# A nanobody against the kinase RsbW from Litchfieldia

The starting design is a 118-residue nanobody modelled against a helical face of the serine/threonine-protein kinase RsbW. All structures and effects described here come from computation, and none has been confirmed by experiment.

Target sequence: MNPIQMNIQSEEDIERAMFITKNIAEELGYQFKNILQLQLVTEEACTNAYEHCIREGFDSYQVTWNITADSFEIYVTQPGSMFPIIQKEEVILGLRGRGLILMFHIMDKVVVRQQGEYTELYMVKEREESLSEFI

Starting nanobody: QVQLVQSGGGLVQAGGSLRLSCAASVRTFSRYNVGWYRQAPGKQRELVADISFRDSTYYADSGKGRFTISRDNAKNTVYLQMNRLKPEDTAVYYCHAYSVGETLNEAWGQGTQVTVSS

Predicted starting complex, target first:
Amino acid sequence: MNPIQMNIQSEEDIERAMFITKNIAEELGYQFKNILQLQLVTEEACTNAYEHCIREGFDSYQVTWNITADSFEIYVTQPGSMFPIIQKEEVILGLRGRGLILMFHIMDKVVVRQQGEYTELYMVKEREESLSEFI
Amino acid sequence: QVQLVQSGGGLVQAGGSLRLSCAASVRTFSRYNVGWYRQAPGKQRELVADISFRDSTYYADSGKGRFTISRDNAKNTVYLQMNRLKPEDTAVYYCHAYSVGETLNEAWGQGTQVTVSS
């Protein structure tokens, strides 16, 4: 199992992470709409971690991509405690600044867990099935 | 496993150009996404350009308009053309290839030094 990892130190690194999500999702065969949704989740998760790092004085956080037979996994690992809660009204105002509500609407599983001195946001999306493989 | 061999680095004056190459050992390289990263002394490795298996491209702001990523599937090679080089572009450059199989597959090139002098 060879997960891909990227350290995020800037807002531009969030754009890089979104591009990596797109590439993997395209190769997995997700529909265009779902690829856009996965990019939005990546952006939201990374923006929340970036704001946490700015607020708390941490230099960087990490994004990890992994796949299994049935799923596409995206992890965001940040130093410090608990992932902050984002207000629902920000989701209504646009595609940016969304909270856990957006992630739960798009992803099949969302878990926030504390692992020592780090907080991990773990997100799972079921893989798209190829119609040709089932006929 | 994919093995990646890099070439094309070196010393160049500011304003000059270099072309980096990342060649693969396998014919299936056309199915890989390939990124170029750089790491300057004291900094973390950062993605500067990426080309997807479908030839979609990404360019970091620092190289946008100056750097061009391209792929030649007949040669199993990805290129980074770097024009109008600046001293700030001085770094070790790495190619990174990744693809989807039963798991994610990835490989890194050995790195090549690019030095841009004033």
């Amino acid at each position: 199992m060879n997960p891909i990892q990227m350290n995020i130190q800037s807002e531009e690194d969030i754009e890089r992470a979104m591009f990596i999500t797109k590439n993997i999702a395209e190769e997995l065969g997700y529909q265009f709409k779902n690829i856009l949704q996965l990019q939005l989740v990546t952006e939201e998760a990374c923006t929340n971690a970036y704001e946490h790092c700015i607020r708390e004085g941490f230099d960087s956080y990490q994004v990890t991509w992994n796949i299994t037979a049935d799923s596409f996994e995206i992890y965001v690992t940040q130093p410090g405690s608990m992932f902050p809660i984002i207000q629902k009204e920000e989701v209504i105002l646009g595609l940016r600044g969304r909270g856990l509500i957006l992630m739960f609407h798009i992803m099949d599983k969302v878990v926030v867990r504390q692992q020592g001195e780090y907080t991990e946001l773990y997100m799972v999306k079921e893989r798209e099935e190829s119609l040709s493989e089932f006929i | 496993q994919v093995q990646l061999v890099q070439s094309g680095g070196g010393l160049v004056q500011a304003g000059g150009s270099l072309r980096l190459s990342c060649a693969a050992s396998v014919r299936t390289f056309s199915r890989y996404n390939v990124g170029w990263y750089r790491q300057a002394p004291g900094k973390q490795r950062e993605l500067v350009a990426d080309i997807s298996f479908r030839d979609s491209t990404y360019y970091a702001d620092s190289g946008k308009g100056r750097f061009t990523i391209s792929r030649d599937n007949a040669k199993n090679t990805v290129y980074l053309q770097m024009n109008r080089l600046k001293p700030e572009d001085t770094a070790v450059y790495y190619c990174h290839a990744y693809s989807v199989g039963e798991t994610l597959n990835e490989a890194w090139g050995q790195g090549t030094q690019v030095t841009v002098s004033s």

Numbering is sequential along each chain rather than by an antibody scheme. The binder's CDR2 lies along the target helix from Arg16 to Glu27, while CDR3 reaches a largely hydrophobic patch formed by target Ile4, Ile24, Leu28 and Ile67. Binder Asn33 in CDR1 hydrogen-bonds to target Glu27, and framework residues meet target Asn7, Glu12 and Arg16. Every change is made in the binder, on the running best.

## Trial 1: Asn33Asp + Glu102Ile

For the Asn33Asp + Glu102Ile variant, predicted affinity falls sharply, and no reliable pose emerges. Asp33 would place a negative charge where asparagine hydrogen-bonds to target Glu27, so repulsion is a plausible cause. Glu102 only grazes target Ile67 and Thr68, but its replacement is not tested separately.

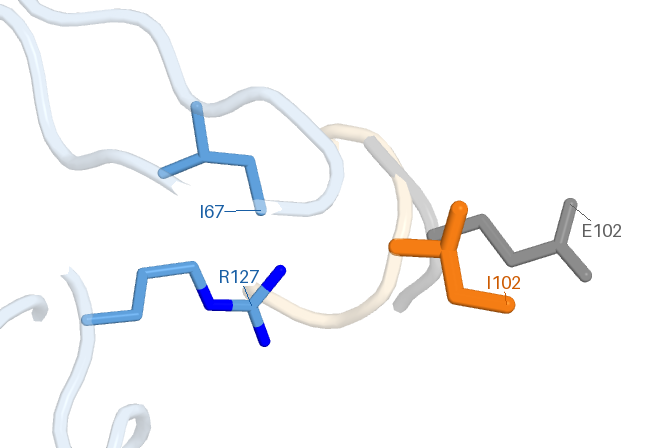
Glu102Ile near target Ile67 and Arg127, overlaid on the earlier pose, with the old side chain gray, the new one orange and target residues blue. Each close-up shows one of several predicted models, with close polar atoms joined by dashes; only those that persist from model to model count as bonds in the text.

## Trial 2: Ser99Val + Thr103Ser + Leu104Val

In the models, Ser99Val + Thr103Ser + Leu104Val appears to compromise binding severely, leaving the placement uncertain. Leu104 rests against target Ile4, Ile24 and residues 65–67, which a shorter valine may not reach. Thr103, against target Met1, also loses a methyl group, while Ser99 has little contact to lose.

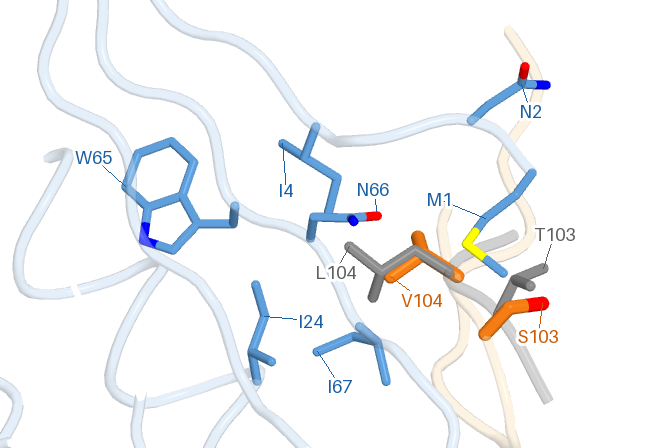
Leu104Val and Thr103Ser among target Met1, Ile4, Ile24, Trp65 and Ile67.

## Trial 3: Asp50Glu + Phe53Met + Glu106Arg

With Asp50Glu + Phe53Met + Glu106Arg, predicted binding goes down steeply, and the complex cannot be placed with confidence. Asp50 touches target Phe19 and hydrogen-bonds to Asn23, a fit that an extra methylene could upset. The variant also removes the Phe53 ring from target Glu26 and Glu27 and reverses a peripheral charge at 106.

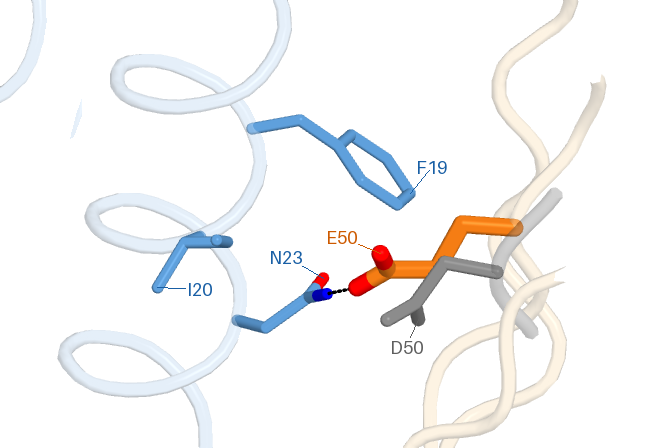
Asp50Glu beside target Phe19, Ile20 and Asn23.

## Trial 4: Ser56Asp + Ser99Thr

The Ser56Asp + Ser99Thr variant, set against the running best, is a stronger predicted binder. Asp56 turns a hydrogen bond with target Lys22 into a salt bridge and leans on Phe19, although it sits near the like-charged Glu26. Thr99 hydrogen-bonds to target Glu27, which serine only brushes. Either change may account for the gain, and both are carried forward.

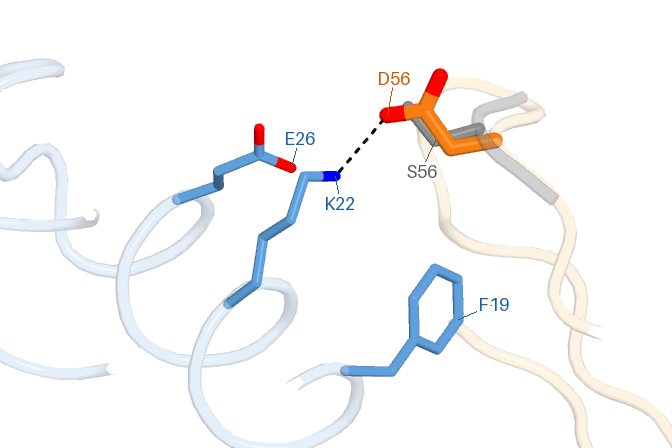
Ser56Asp with target Phe19, Lys22 and Glu26.

## Trial 5: Ser52Tyr + Asp56Glu + Val100His

Here Ser52Tyr + Asp56Glu + Val100His greatly lowers computed binding and yields no dependable pose. Tyrosine adds bulk near target Asn23, and histidine puts a polar ring where valine fits against target Glu27, Leu28 and Ile67. Glu56 keeps its charge, but its extra length may suit the pairing with target Lys22 less well.

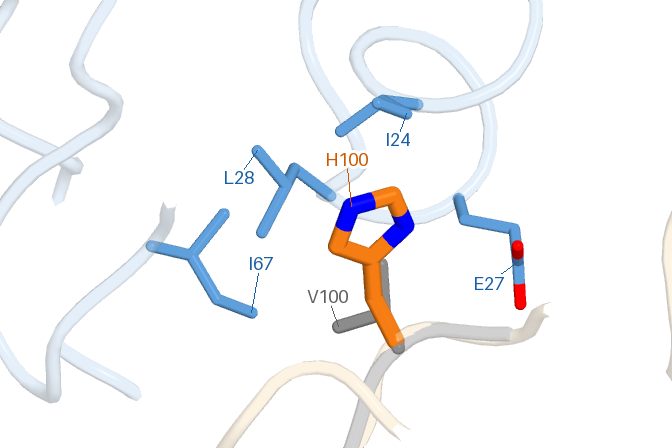
Val100His overlaid on the earlier pose, near target Ile24, Glu27, Leu28 and Ile67.

## Trial 6: Phe53His + Thr57Ala + Tyr98His

Against the target, the Phe53His + Thr57Ala + Tyr98His form is predicted to perform far worse than the running best, without a settled pose. Tyr98 covers target Ile4, Ile20 and Ile24 while hydrogen-bonding to Asn23, and histidine is probably too short and polar to do both. Position 53 also loses hydrophobic surface, whereas Thr57 hardly contacts the target.

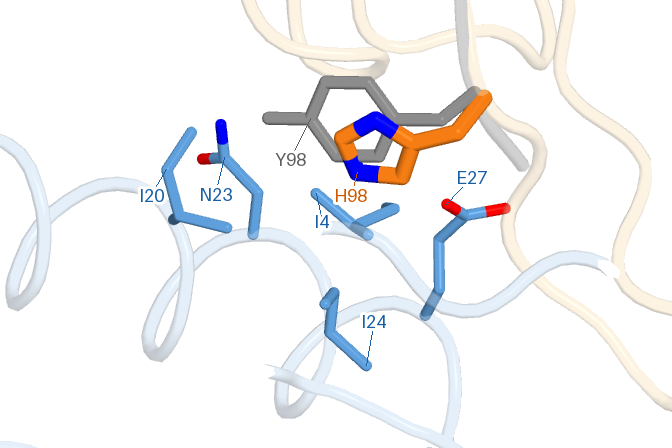
Tyr98His overlaid on the earlier pose, among target Ile4, Ile20, Asn23 and Ile24.

## Trial 7: Asp56Gly + Thr57Tyr + Asn105Arg

For Asp56Gly + Thr57Tyr + Asn105Arg, expected affinity falls a long way. Gly56 gives up the salt bridge to target Lys22 and most of the contact with Phe19, the likeliest source of the loss. The larger side chains offer nothing in return: Tyr57 only skims target Phe19, and Arg105 finds no lasting partner.

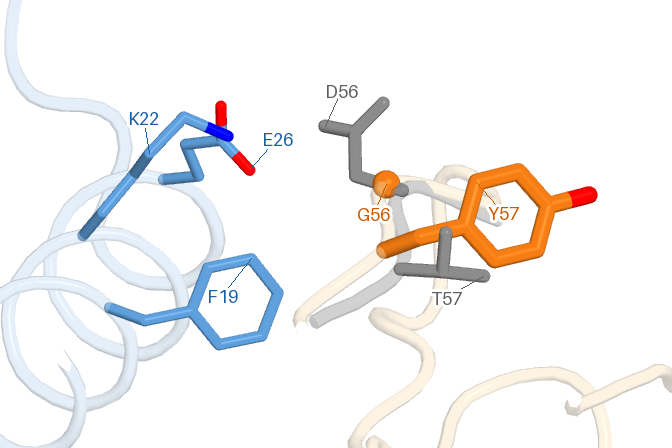
Asp56Gly and Thr57Tyr near target Phe19, Lys22 and Glu26.

## Trial 8: Tyr58Glu + Glu106Ser

Computationally, Tyr58Glu + Glu106Ser appears to compromise binding. Tyr58 spans target Glu15, Arg16 and Phe19, whereas glutamate retains only Phe19 and forms no salt bridge with Arg16. Ser106 remains marginal. Elsewhere, binder Glu46 and Leu47 lose their bonds to Arg16, although the Tyr59 backbone gains one. A broad ring seems to suit this surface better than a charge.

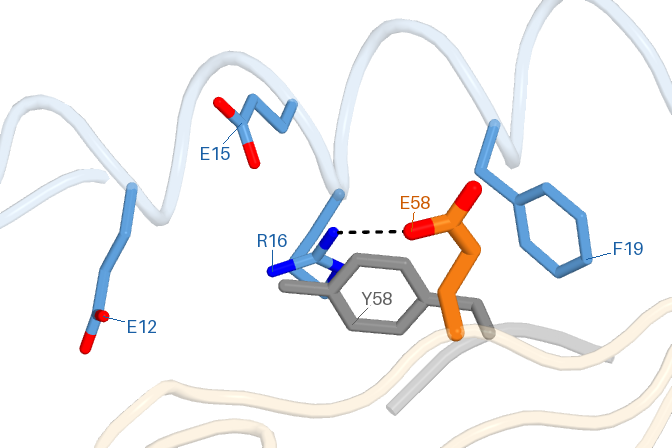
Tyr58Glu facing target Glu12, Glu15, Arg16 and Phe19.

## Trial 9: Ser52Arg + Tyr58Leu + Asn105Lys

With Ser52Arg + Tyr58Leu + Asn105Lys, modelled binding drops heavily and the pose becomes unreliable. Leu58 removes the ring over target Arg16 and Phe19, while Arg52 may crowd the space near target Asn23. Asn105 lies at the fringe, by target Asn2, and the effect of lysine there is unresolved.

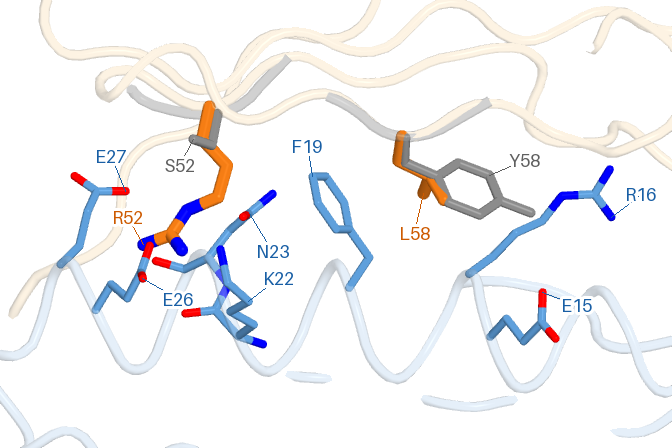
Tyr58Leu and Ser52Arg overlaid on the earlier pose, along target Arg16, Phe19, Asn23 and Glu27.

## Trial 10: Tyr58Leu + Tyr98Val + Asn105Asp

The Tyr58Leu + Tyr98Val + Asn105Asp variant is a much weaker predicted binder, with no credible placement. Two interface rings disappear together, alongside the peripheral change at 105. Val98 is hydrophobic, but it cannot hydrogen-bond to target Asn23 through its side chain and probably covers less of the neighbouring isoleucines.

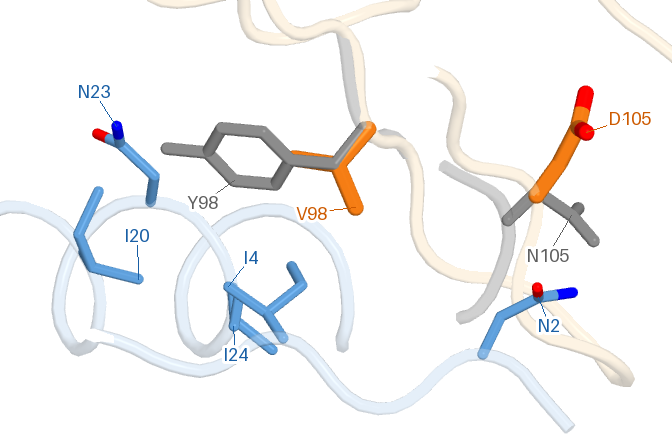
Tyr98Val and Asn105Asp overlaid on the earlier pose, near target Asn2, Ile4, Asn23 and Ile24.

## Trial 11: Tyr58Gln + Tyr98His + Val100Thr

Here Tyr58Gln + Tyr98His + Val100Thr markedly lowers predicted binding, and the orientation is uncertain. All three changes put more polar groups at packing positions. Threonine matches valine in shape, for instance, but may bring a hydroxyl against target Leu28 and Ile67.

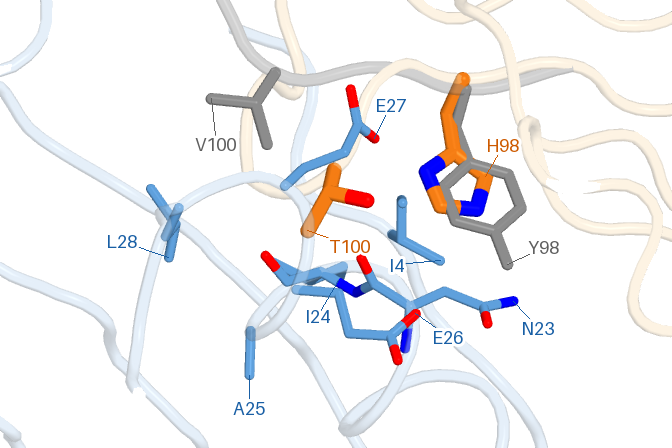
Val100Thr and Tyr98His overlaid on the earlier pose, beside target Ile4, Asn23, Ile24, Glu27 and Leu28.

## Trial 12: Tyr58Phe + Glu106Asp

The Tyr58Phe + Glu106Asp form is expected to perform on a par with the running best. Phe58 preserves the packing on target Glu15, Arg16 and Phe19, suggesting that the hydroxyl is dispensable, and Asp106 scarcely reaches the target. Target Arg16 trades its bonds with binder Glu46 and Leu47 for bonds with Tyr37 and Asp50. The running best is unchanged.

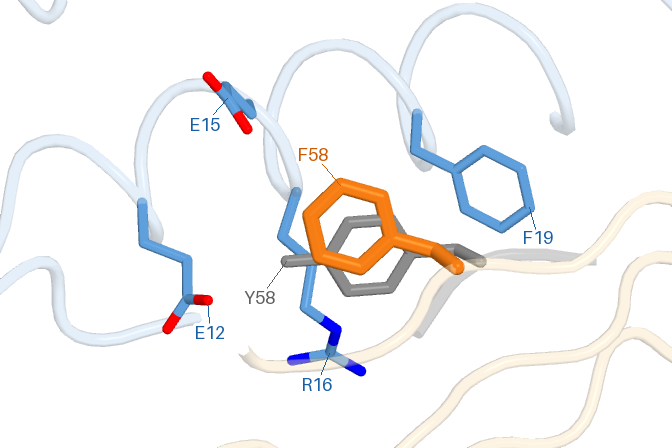
Tyr58Phe against target Glu15, Arg16 and Phe19.

## Trial 13: Phe53Pro + Tyr58Leu + Thr99Lys

For Phe53Pro + Tyr58Leu + Thr99Lys, computed affinity falls. Leu58 still reaches the same three target residues as tyrosine, but Pro53 loses most of the packing on target Glu26 and Glu27. Lys99, despite its complementary charge, does not replace the threonine's hydrogen bond to Glu27. Binder Asn33 also loses its contacts, so a looser hold on this end of the helix may explain the decline.

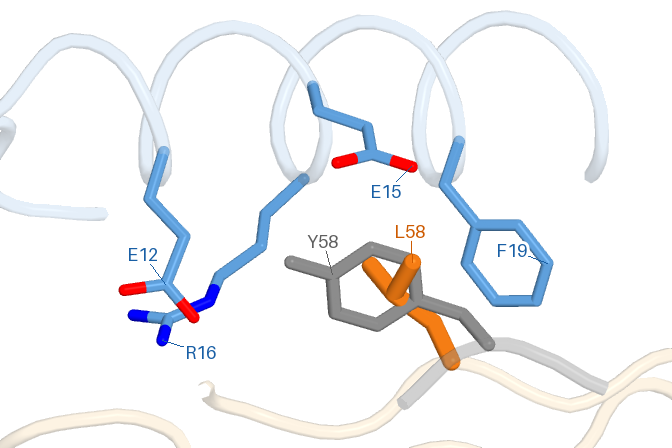
Tyr58Leu beside target Glu15, Arg16 and Phe19.

## Trial 14: Asp56Tyr + Thr57Trp

In the models, Asp56Tyr + Thr57Trp appears to compromise binding badly, and no pose is well supported. Tyr56 cannot form the salt bridge with target Lys22, and two large adjacent rings may be hard to accommodate beside target Phe19.

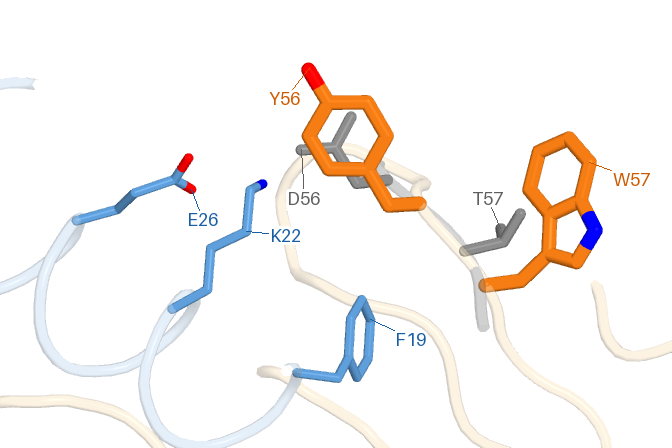
Asp56Tyr and Thr57Trp near target Phe19, Lys22 and Glu26.

## Trial 15: Phe53Asp + Asp56Ala

With Phe53Asp + Asp56Ala, predicted binding goes down sharply and the placement is doubtful. In effect, a carboxylate moves from a site beside target Lys22 to one facing target Glu26 and Glu27. This probably exchanges attraction for repulsion, besides removing the Phe53 ring.

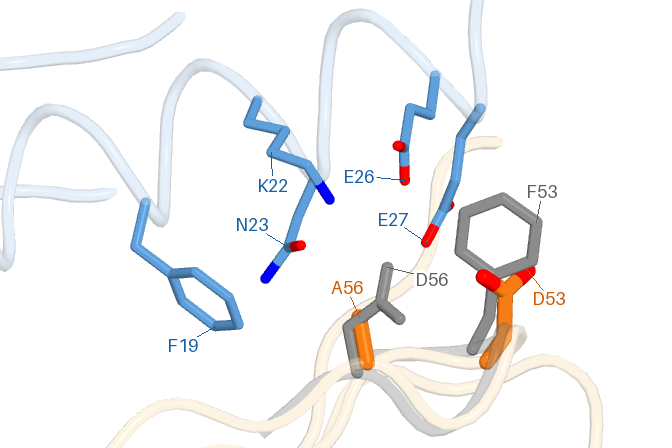
Phe53Asp and Asp56Ala along target Phe19, Lys22, Glu26 and Glu27.

## Trial 16: Tyr58Phe + Thr103Gly + Glu106Gln

The Tyr58Phe + Thr103Gly + Glu106Gln variant is a stronger predicted binder than the running best. Gln106 hydrogen-bonds to the backbone of target Asn2 and Pro3, as an amide can do by donating where a carboxylate cannot. Gly103 gives up only a faint contact, and Phe58 maintains the ring's packing.

Target Arg16 again pairs with binder Tyr37 and Asp50 in place of Glu46. That shift and Phe58 both occur in trial 12 without a gain, which points toward position 106 or 103, though neither is isolated. All three changes are carried forward.

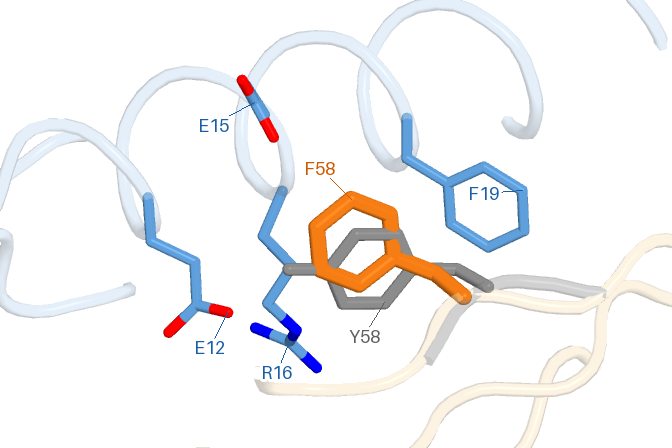
Tyr58Phe with target Glu12, Glu15, Arg16 and Phe19.

## Trial 17: Arg54Tyr + Asp56Ala

Here Arg54Tyr + Asp56Ala lowers predicted binding. Two salt bridges vanish, one from Arg54 to target Glu26 and one from Asp56 to target Lys22. Tyr54 lies against Glu26 and hydrogen-bonds to target Asn23, and Ala56 still touches Phe19, but these contacts apparently do not compensate.

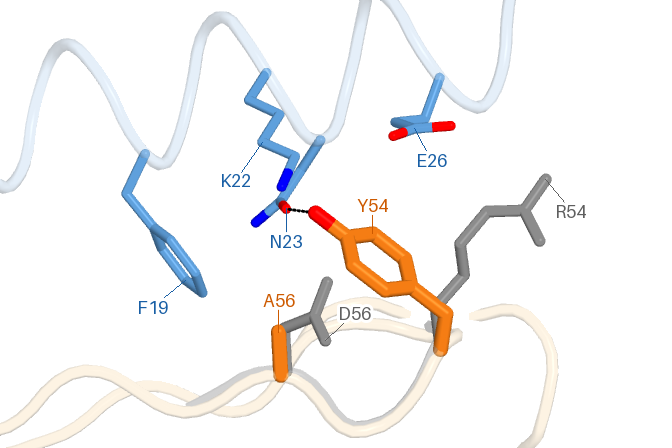
Arg54Tyr and Asp56Ala beside target Phe19, Lys22, Asn23 and Glu26.

## The final design and the target's preferences

The best design overall comes from trial 16 and carries Ser56Asp + Tyr58Phe + Ser99Thr + Thr103Gly + Glu106Gln. It is predicted to bind more strongly than the starting design, with moderate confidence in the interface.

Final nanobody: QVQLVQSGGGLVQAGGSLRLSCAASVRTFSRYNVGWYRQAPGKQRELVADISFRDDTFYADSGKGRFTISRDNAKNTVYLQMNRLKPEDTAVYYCHAYTVGEGLNQAWGQGTQVTVSS

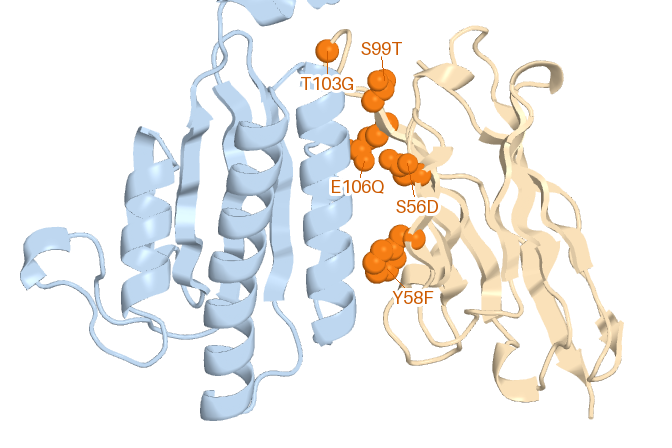
The final complex, with the target pale blue, the binder pale orange and side chains that differ from the start as orange spheres.

Because every trial combines changes, the preferences at single positions are inferences. Along the target helix, the predictions favor complementary charges: binder Asp50 for target Arg16, Asp56 for Lys22 and Arg54 for Glu26. They favor aromatic rings at binder 58, over target Arg16 and Phe19, and at 53, over Glu26 and Glu27. Target Glu27 suits the neutral donors Asn33 and Thr99.

In CDR3, the predictions favor Tyr98, which combines packing with a hydrogen bond to target Asn23, and hydrophobic Val100 and Leu104 against the patch around target Ile4, Ile24 and Leu28. An amide at 106 can engage the target's N-terminal backbone. They disfavor acids facing target Glu27, smaller or more polar replacements at the packing positions, added bulk at 52 and 57, and loss of the aspartate at 56.